Scientist: The target is a carrier domain-containing protein from Alphaproteobacteria: MLPVEPVENNNNMIDTIRRLLAQNGKLHAPIEKISNSADLYDAGLTPFAAIRVMLALEEAFDVEFPPEMLRRQSFSSIDAISACLAQATPIAKLRRAA

The starting design is an 81-residue minibinder: NRKREEIRKKIEKEEKKLEKLKKEFRELIKDNPEAREEFIEDYEELEELLKENAGDPRIVLRILIFFNNFLEEEIEKAKNQ

Co-folded model of the target and the binder:
């Protein structure tokens, strides 16, 4: 039942973040032209697109963002989203290979 | 049941906050037709998102918190321009 997991979980996380941004972000540029550190609101992310991305991320990673992460800065860049996901993901999931 | 009542109280609190923030923001942008149009569209989209997730009060609460935080920031920007 389990799919073959990629060795590079961080690359999988970034790829998933980029895909969900492309699908939900309504960005002004193709996602491949947006660097990991670029400001997503400058690229066209609206508060509703950010909320839809948040919900899509929660579903894709099976996590629940805590209330302190429900703010503009958490979704300001791909790097910011990645950091929030790392913090929101239960340690047991991160250490499954142990 | 206590957790469900607690979440509903938090939702009610955030809904009251949203109404207050909406009134404040509308006043700040009343003379800006582009901002008014954008806010109308944003609020319609918020209502759609809340409808889509109405079956899960925990998700509804998080949507409201997120939007209220965004709106507070937009209000602060409008006051400082």
């Amino acid at each position: 039942m389990l799919p073959v997991e990629p060795v590079e979980n961080n690359n999988n996380m970034i790829d998933t973040i980029r895909r969900l941004l492309a699908q939900n972000g309504k960005l002004h540029a193709p996602i491949e032209k947006i660097s990991n550190s670029a400001d997503l609101y400058d690229a066209g992310l609206t508060p509703f697109a950010a909320i839809r991305v948040m919900l899509a991320l929660e579903e894709a990673f099976d996590v629940e963002f805590p209330p302190e992460m429900l703010r503009r800065q958490s979704f300001s860049s791909i790097d910011a989203i990645s950091a929030c996901l790392a913090q929101a993901t239960p340690i047991a999931k991160l250490r499954r290979a142990a | 049941n206590r957790k469900r009542e607690e979440i509903r109280k938090k939702i009610e609190k955030e809904e009251k906050k949203l109404e207050k923030l909406k009134k404040e923001f509308r006043e700040l942008i009343k003379d800006n037709p582009e901002a008014r149009e954008e806010f109308i569209e944003d609020y319609e989209e918020l209502e759609e998102l809340l409808k889509e997730n109405a079956g899960d009060p925990r998700i509804v609460l998080r949507i409201l918190i997120f939007f209220n935080n965004f709106l507070e920031e937009e209000i602060e920007k409008a006051k400082n321009q």

Where do they meet?

Colleague: The binder's second and third helices cover a hydrophobic patch that includes target Pro47, Phe48, Ile51, Met54, Leu55, Leu70 and Phe75. Around it lie the target's acidic Glu58 and Glu64 and basic Lys26, Arg52 and Arg72. All structures and binding effects here are computed predictions, not experimental measurements.

Scientist: What happens to binding when the binder carries Y43A+E45L+F66H?

Colleague: It is predicted to deteriorate, so the starting sequence remains the working design. Binder Leu45 still touches target Phe48 but cannot keep glutamate's salt bridge to Lys26. Binder His66 loses target Ala50 and puts a polar ring among hydrophobic side chains. Either change could hurt, while binder position 43 makes no steady contact before or after.

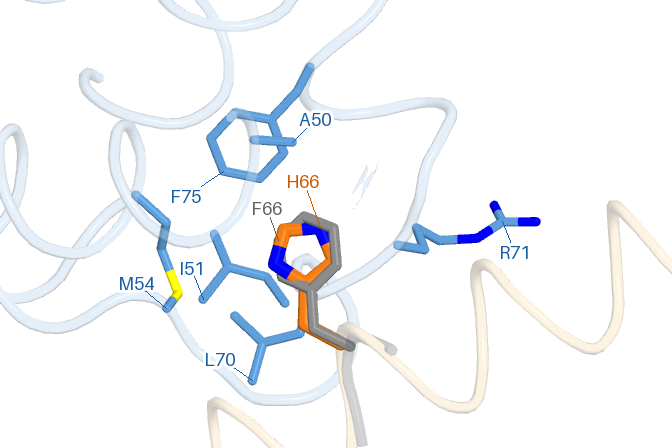
F66H, with the old side chain gray, the new one orange, and target residues including Ala50, Ile51 and Met54 blue. The close-ups each come from a single predicted structure, whose polar contacts are dashed; the text goes by what most predictions agree on, which may be fewer bonds.

Scientist: Will the target be bound less tightly after L46V+E74M+K77E?

Colleague: No, the prediction is much tighter binding, and this becomes the working design. Binder Glu77 replaces a lysine close to target Arg72, plausibly relieving repulsion. Binder Met74 gives up a salt bridge to that arginine and only grazes target Pro47, while the smaller Val46 stays against target Phe48. Binder Glu73 also loses its bridge to the arginine, so the contacts explain the gain only partly.

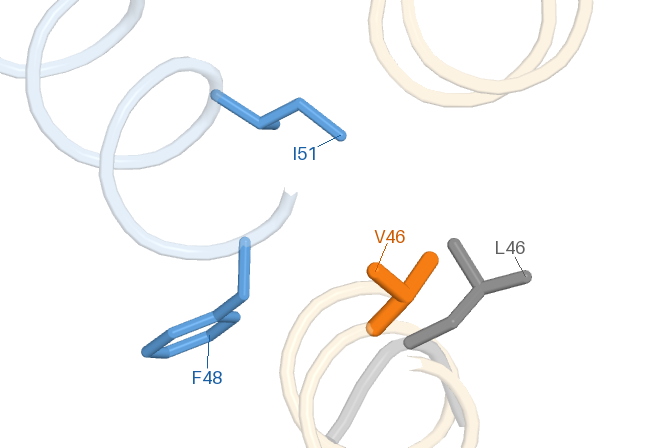
L46V beside target Phe48 and Ile51.

Scientist: Does E52Y+R62L strengthen or weaken the complex?

Colleague: It greatly weakens the modelled complex and is dropped. Binder Arg62 forms salt bridges with target Glu58 and Glu64; leucine loses both and rests against target Met54 and Leu70. Binder Tyr52 loses glutamate's faint contact with target Arg52. The missing bridges may matter, but the two mutations cannot be separated.

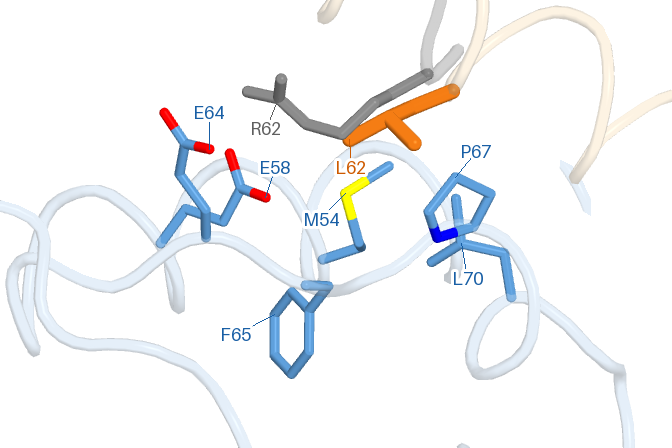
R62L among target Met54, Glu58, Glu64 and Leu70.

Scientist: How does binding respond to R58Q+R62E?

Colleague: It is expected to stay about level, so the working design stands. Binder Gln58 replaces a salt bridge to target Glu64 with a hydrogen bond. Binder Glu62 still touches target Leu70 but now faces like charges on Glu58 and Glu64. The contacts don't explain this tolerance, which cautions against calling those bridges essential.

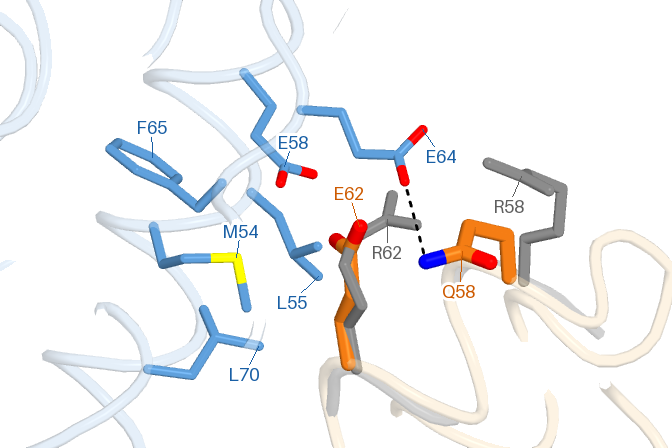
R58Q+R62E near target Glu58, Glu64 and Leu70.

Scientist: Is the target held less tightly with F66I+E73M+E77K?

Colleague: No, about equally tightly in the prediction, and the mutations are not kept. Binder Ile66 retains target Ile51, Met54, Leu70 and Phe75 while losing Ala50 and Arg71, suggesting that an aliphatic side chain can serve in this pocket. Binder Met73 lies against target Arg72 as glutamate does, and the restored Lys77 has no stable partner.

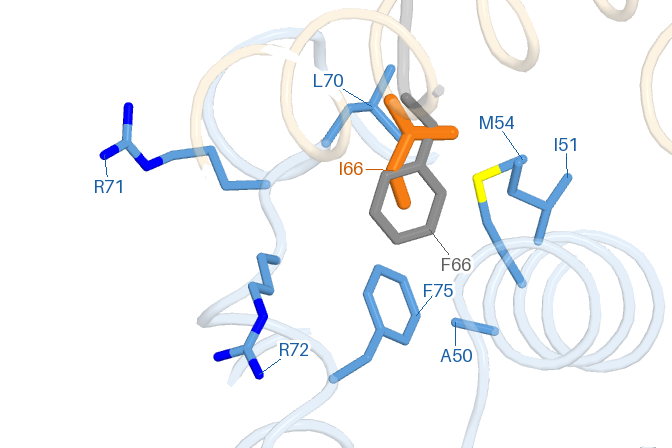
F66I amid target Ile51, Met54, Leu70 and Phe75.

Scientist: Does L49F+E73K make the complex stronger or weaker?

Colleague: Weaker, as computed, so neither is carried forward. Binder Phe49 keeps leucine's contacts with target Phe48, Ile51 and Leu55 and adds Arg52. Binder Lys73 still lies against target Arg72, but now pairs two positive charges, a plausible source of the loss.

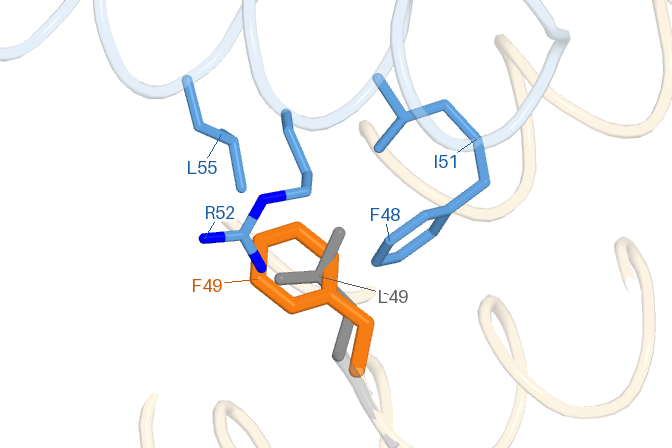
L49F beside target Phe48, Ile51, Arg52 and Leu55.

Scientist: What happens to binding with R62K+F66N?

Colleague: Predicted binding deteriorates sharply, and the candidate is set aside. Binder Lys62 preserves both salt bridges, though it loses target Leu70. The small, polar Asn66 keeps only target Ile51 and Leu70 from phenylalanine's pocket. Leaving that hydrophobic space poorly filled is probably the larger cost.

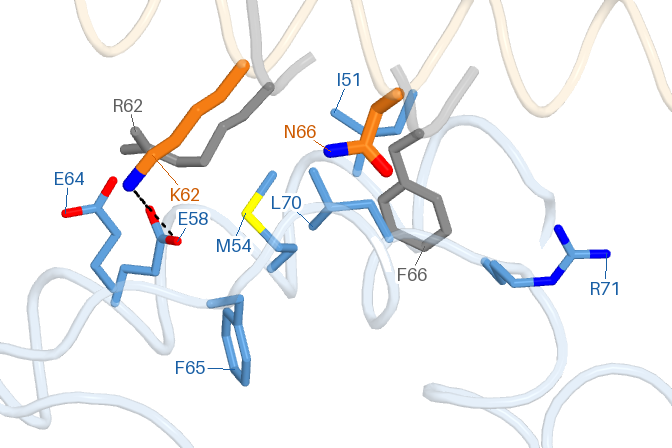
R62K+F66N with target Ile51, Glu58, Glu64 and Leu70.

Scientist: Will E52L+I59L loosen the hold on the target?

Colleague: Yes, a looser hold is predicted, so the working design stays. Binder Leu52 loses a marginal contact with target Arg52, and position 59 only brushes target Leu55 with either side chain. Elsewhere, binder Leu49 loses target Ile51 and binder Ile63 loses target Leu55, so the cost may come from disturbed packing nearby.

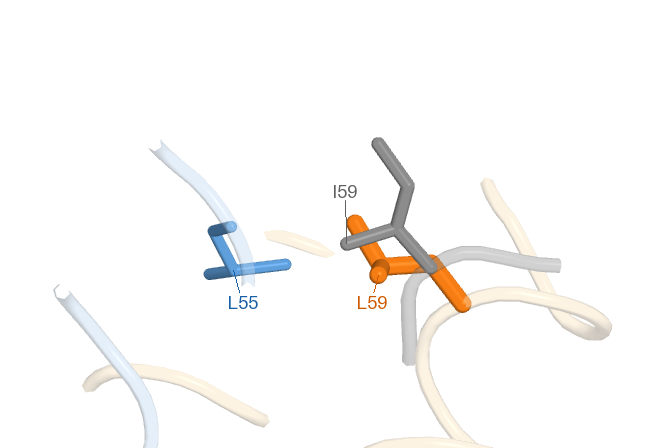
I59L next to target Leu55.

Scientist: Does F67Y+E73V strengthen or weaken the complex?

Colleague: It strengthens the modelled complex, and this candidate becomes the working design. Binder Tyr67 keeps the ring's contacts with target Pro47 and Ile51, and Val73 takes over glutamate's packing against target Arg72. Binder Asp42 now touches target Pro47 and hydrogen-bonds to Thr46 and the Phe48 backbone, although binder Asn69 loses its bond to the backbone of target Leu70. The benefit may be indirect, and neither mutation can claim it alone.

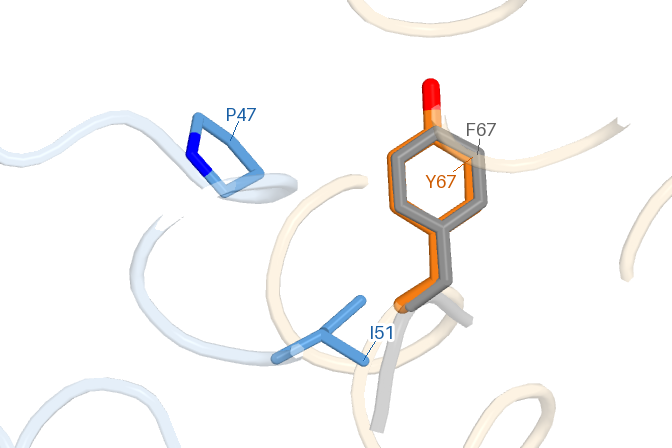
F67Y beside target Pro47 and Ile51.

Scientist: What does E45D+F70L do to binding?

Colleague: Predicted binding stays roughly level, and the pair is not adopted. The shorter binder Asp45 keeps target Phe48 but loses the salt bridge to Lys26. Binder Leu70 retains target Tyr41, Pro47 and Arg72, losing only Ala50. Neither that bridge nor an aromatic ring here seems indispensable.

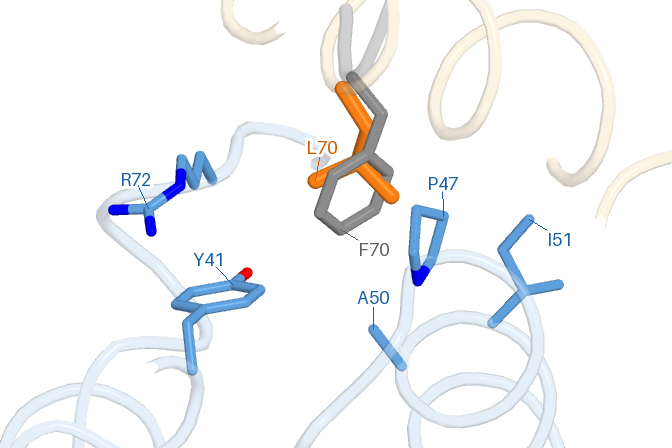
F70L near target Tyr41, Pro47, Ala50 and Arg72.

Scientist: Will the target be bound less tightly after R62K+F66L+F70L?

Colleague: No, similar affinity is expected, leaving the working design unchanged. Binder Lys62 maintains the bridges to target Glu58 and Glu64, and each leucine keeps all of its phenylalanine's partners except target Ala50. Lysine being tolerated here points to Asn66 as the likelier problem in R62K+F66N.

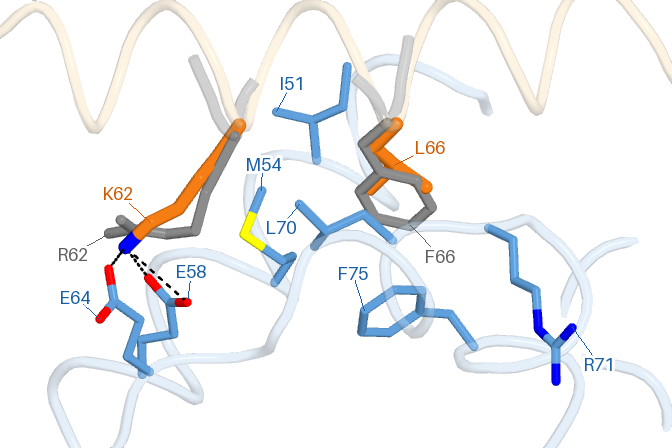
R62K+F66L among target Met54, Glu58, Glu64, Leu70 and Phe75.

Scientist: Is the complex stronger or weaker with F66H+Y67L?

Colleague: Much weaker in the prediction, so both are discarded. Binder His66 loses target Ala50 and Arg71, binder Leu67 loses target Pro47, and binder Asp42 loses both hydrogen bonds. Histidine again appears too polar for its pocket, though removing the neighboring ring may add to the damage.

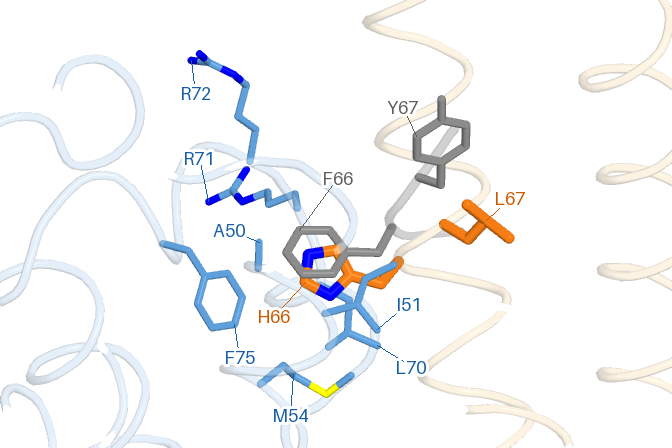
F66H+Y67L with target Ala50, Ile51, Met54 and Arg71.

Scientist: What happens when the binder carries R58E+Y67E+F70R?

Colleague: Binding is predicted to fall steeply, and none is retained. Binder Glu58 turns a salt bridge with target Glu64 into a meeting of like charges. Binder Glu67 has no steady contact, and Arg70 keeps only target Pro47. Charged groups are costly to remove from water, so they probably make poor substitutes for these two rings.

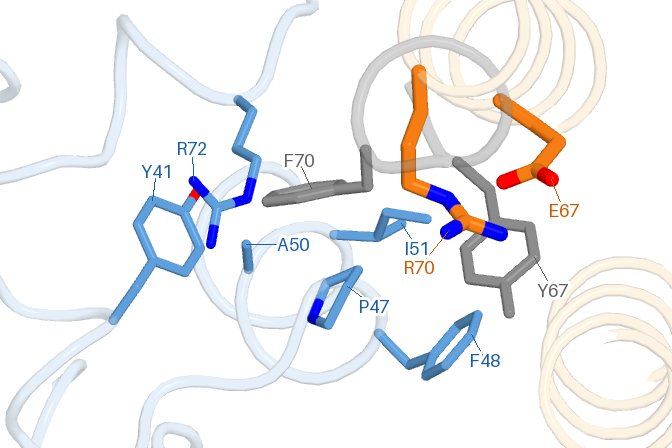
Y67E+F70R near target Tyr41, Pro47, Ile51 and Arg72.

Scientist: Is the target bound less tightly with R58H+F66Y+F70W?

Colleague: Yes, far less tightly as modelled, so the working design holds. Binder His58 trades the salt bridge to target Glu64 for a hydrogen bond. Binder Tyr66 hydrogen-bonds to target Tyr41 but loses Met54, while binder Trp70 gains target Thr46 and loses Ala50. Binder Asp42 loses its hydrogen bonds too, so the bulkier side chains may shift how the helices sit.

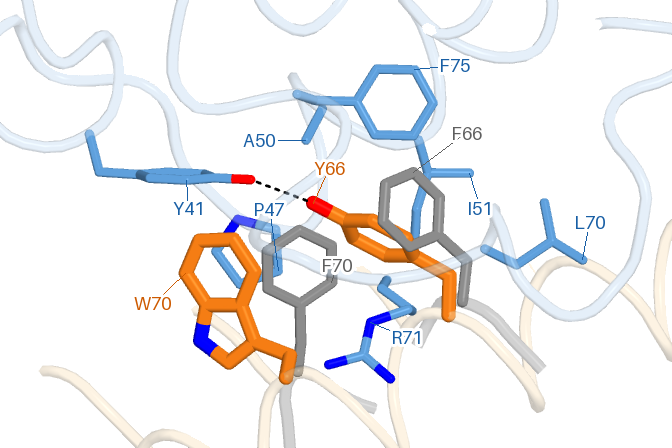
F66Y+F70W amid target Tyr41, Pro47, Ala50 and Phe75.

Scientist: Does E45Y+R58V+F70Y strengthen or weaken the complex?

Colleague: It is predicted to weaken it greatly and goes no further. Binder Tyr45 and Val58 give up the salt bridges to target Lys26 and Glu64, and binder Tyr70 loses target Tyr41 and Ala50. Each bridge is absent from an earlier neutral candidate, which casts suspicion on Tyr70, although losing both together could also matter.

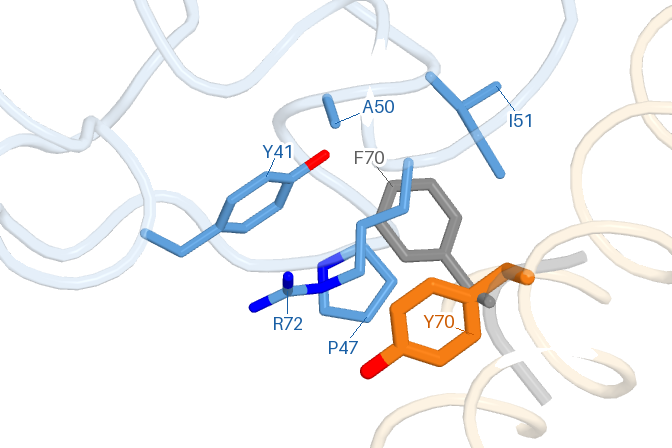
F70Y beside target Tyr41, Pro47, Ala50 and Arg72.

Scientist: How does binding change with I63L+F70G?

Colleague: It deteriorates severely in the prediction, and the candidate is dropped. With no side chain, binder Gly70 loses target Tyr41 and Ala50 and scarcely reaches Pro47 and Arg72. Binder Leu63 only skims target Ile51, Met54 and Leu55, whereas isoleucine sits against Ile51 and Leu55. Both mutations probably thin the hydrophobic center of the interface.

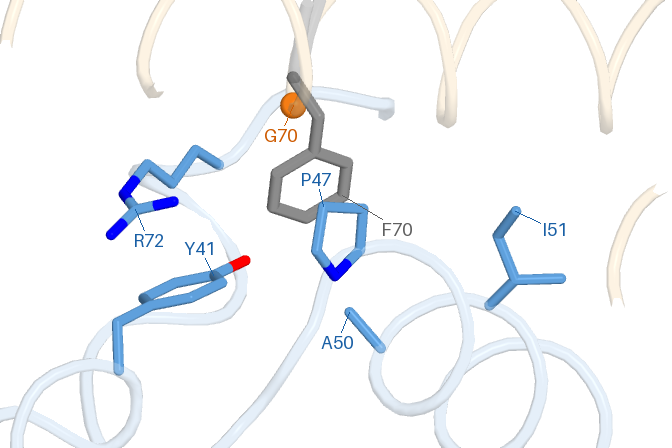
F70G with target Tyr41, Pro47, Ala50 and Arg72.

Scientist: Will the target be held less tightly after L49F+F66L+N69S?

Colleague: No, computed binding is about equal, so the working design stays. Binder Phe49 keeps target Phe48, Ile51 and Leu55 but loses Arg52, and binder Leu66 again loses only target Ala50. Binder Ser69, like asparagine, touches target Arg71 and hydrogen-bonds to the Arg72 backbone. Each replacement seems to preserve the chemistry its position needs.

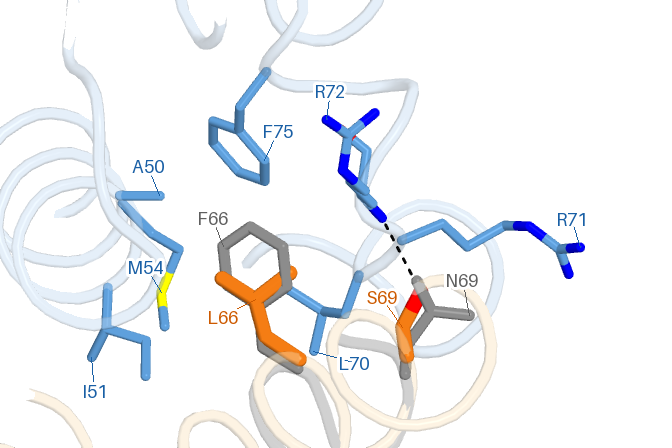
F66L+N69S near target Met54, Leu70, Arg71 and Arg72.

Scientist: Which design comes out best overall?

Colleague: The one carrying L46V+E74M+K77E and F67Y+E73V, which is predicted to bind far better than the start: NRKREEIRKKIEKEEKKLEKLKKEFRELIKDNPEAREEFIEDYEEVEELLKENAGDPRIVLRILIFYNNFLEVMIEEAKNQ

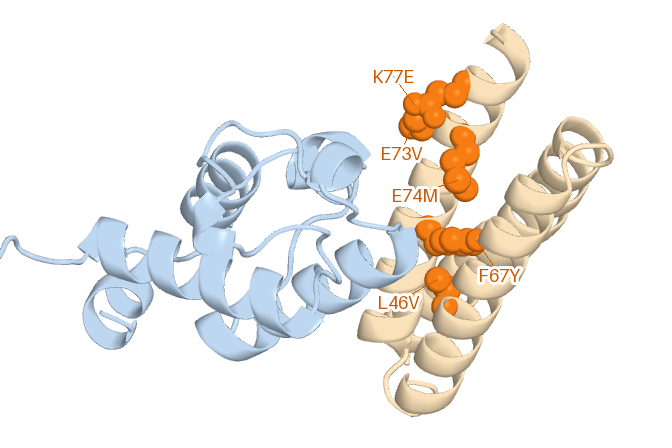
The final complex, with the target pale blue, the binder pale orange, and side chains that differ from the start as orange spheres.

Scientist: So what does this target want from a binder?

Colleague: The predictions favor a hydrophobic face on the binder's third helix, centered on positions 66 and 70. Phenylalanine or leucine suits both, and isoleucine is tolerated at 66. Candidates with histidine, asparagine or tyrosine at 66, or arginine, tyrosine, tryptophan or glycine at 70, all fare worse, though always alongside other mutations. Binder Ile63, an aromatic ring at 67, and Val46 and Leu49 on the second helix extend the coverage across target Pro47, Phe48, Ile51 and Leu55.

At the rim, the favored design has hydrogen bonds from binder Asp42 and Asn69, with serine an acceptable substitute at 69. Binder Glu45, Arg58 and Arg62 complement the target's charges, although their salt bridges appear dispensable in some combinations. Near target Arg72, the predictions favor the combinations that bring binder Val73 and Glu77. They lean against placing a positive charge close to that arginine, and more firmly against putting polar side chains or gaps in the hydrophobic center.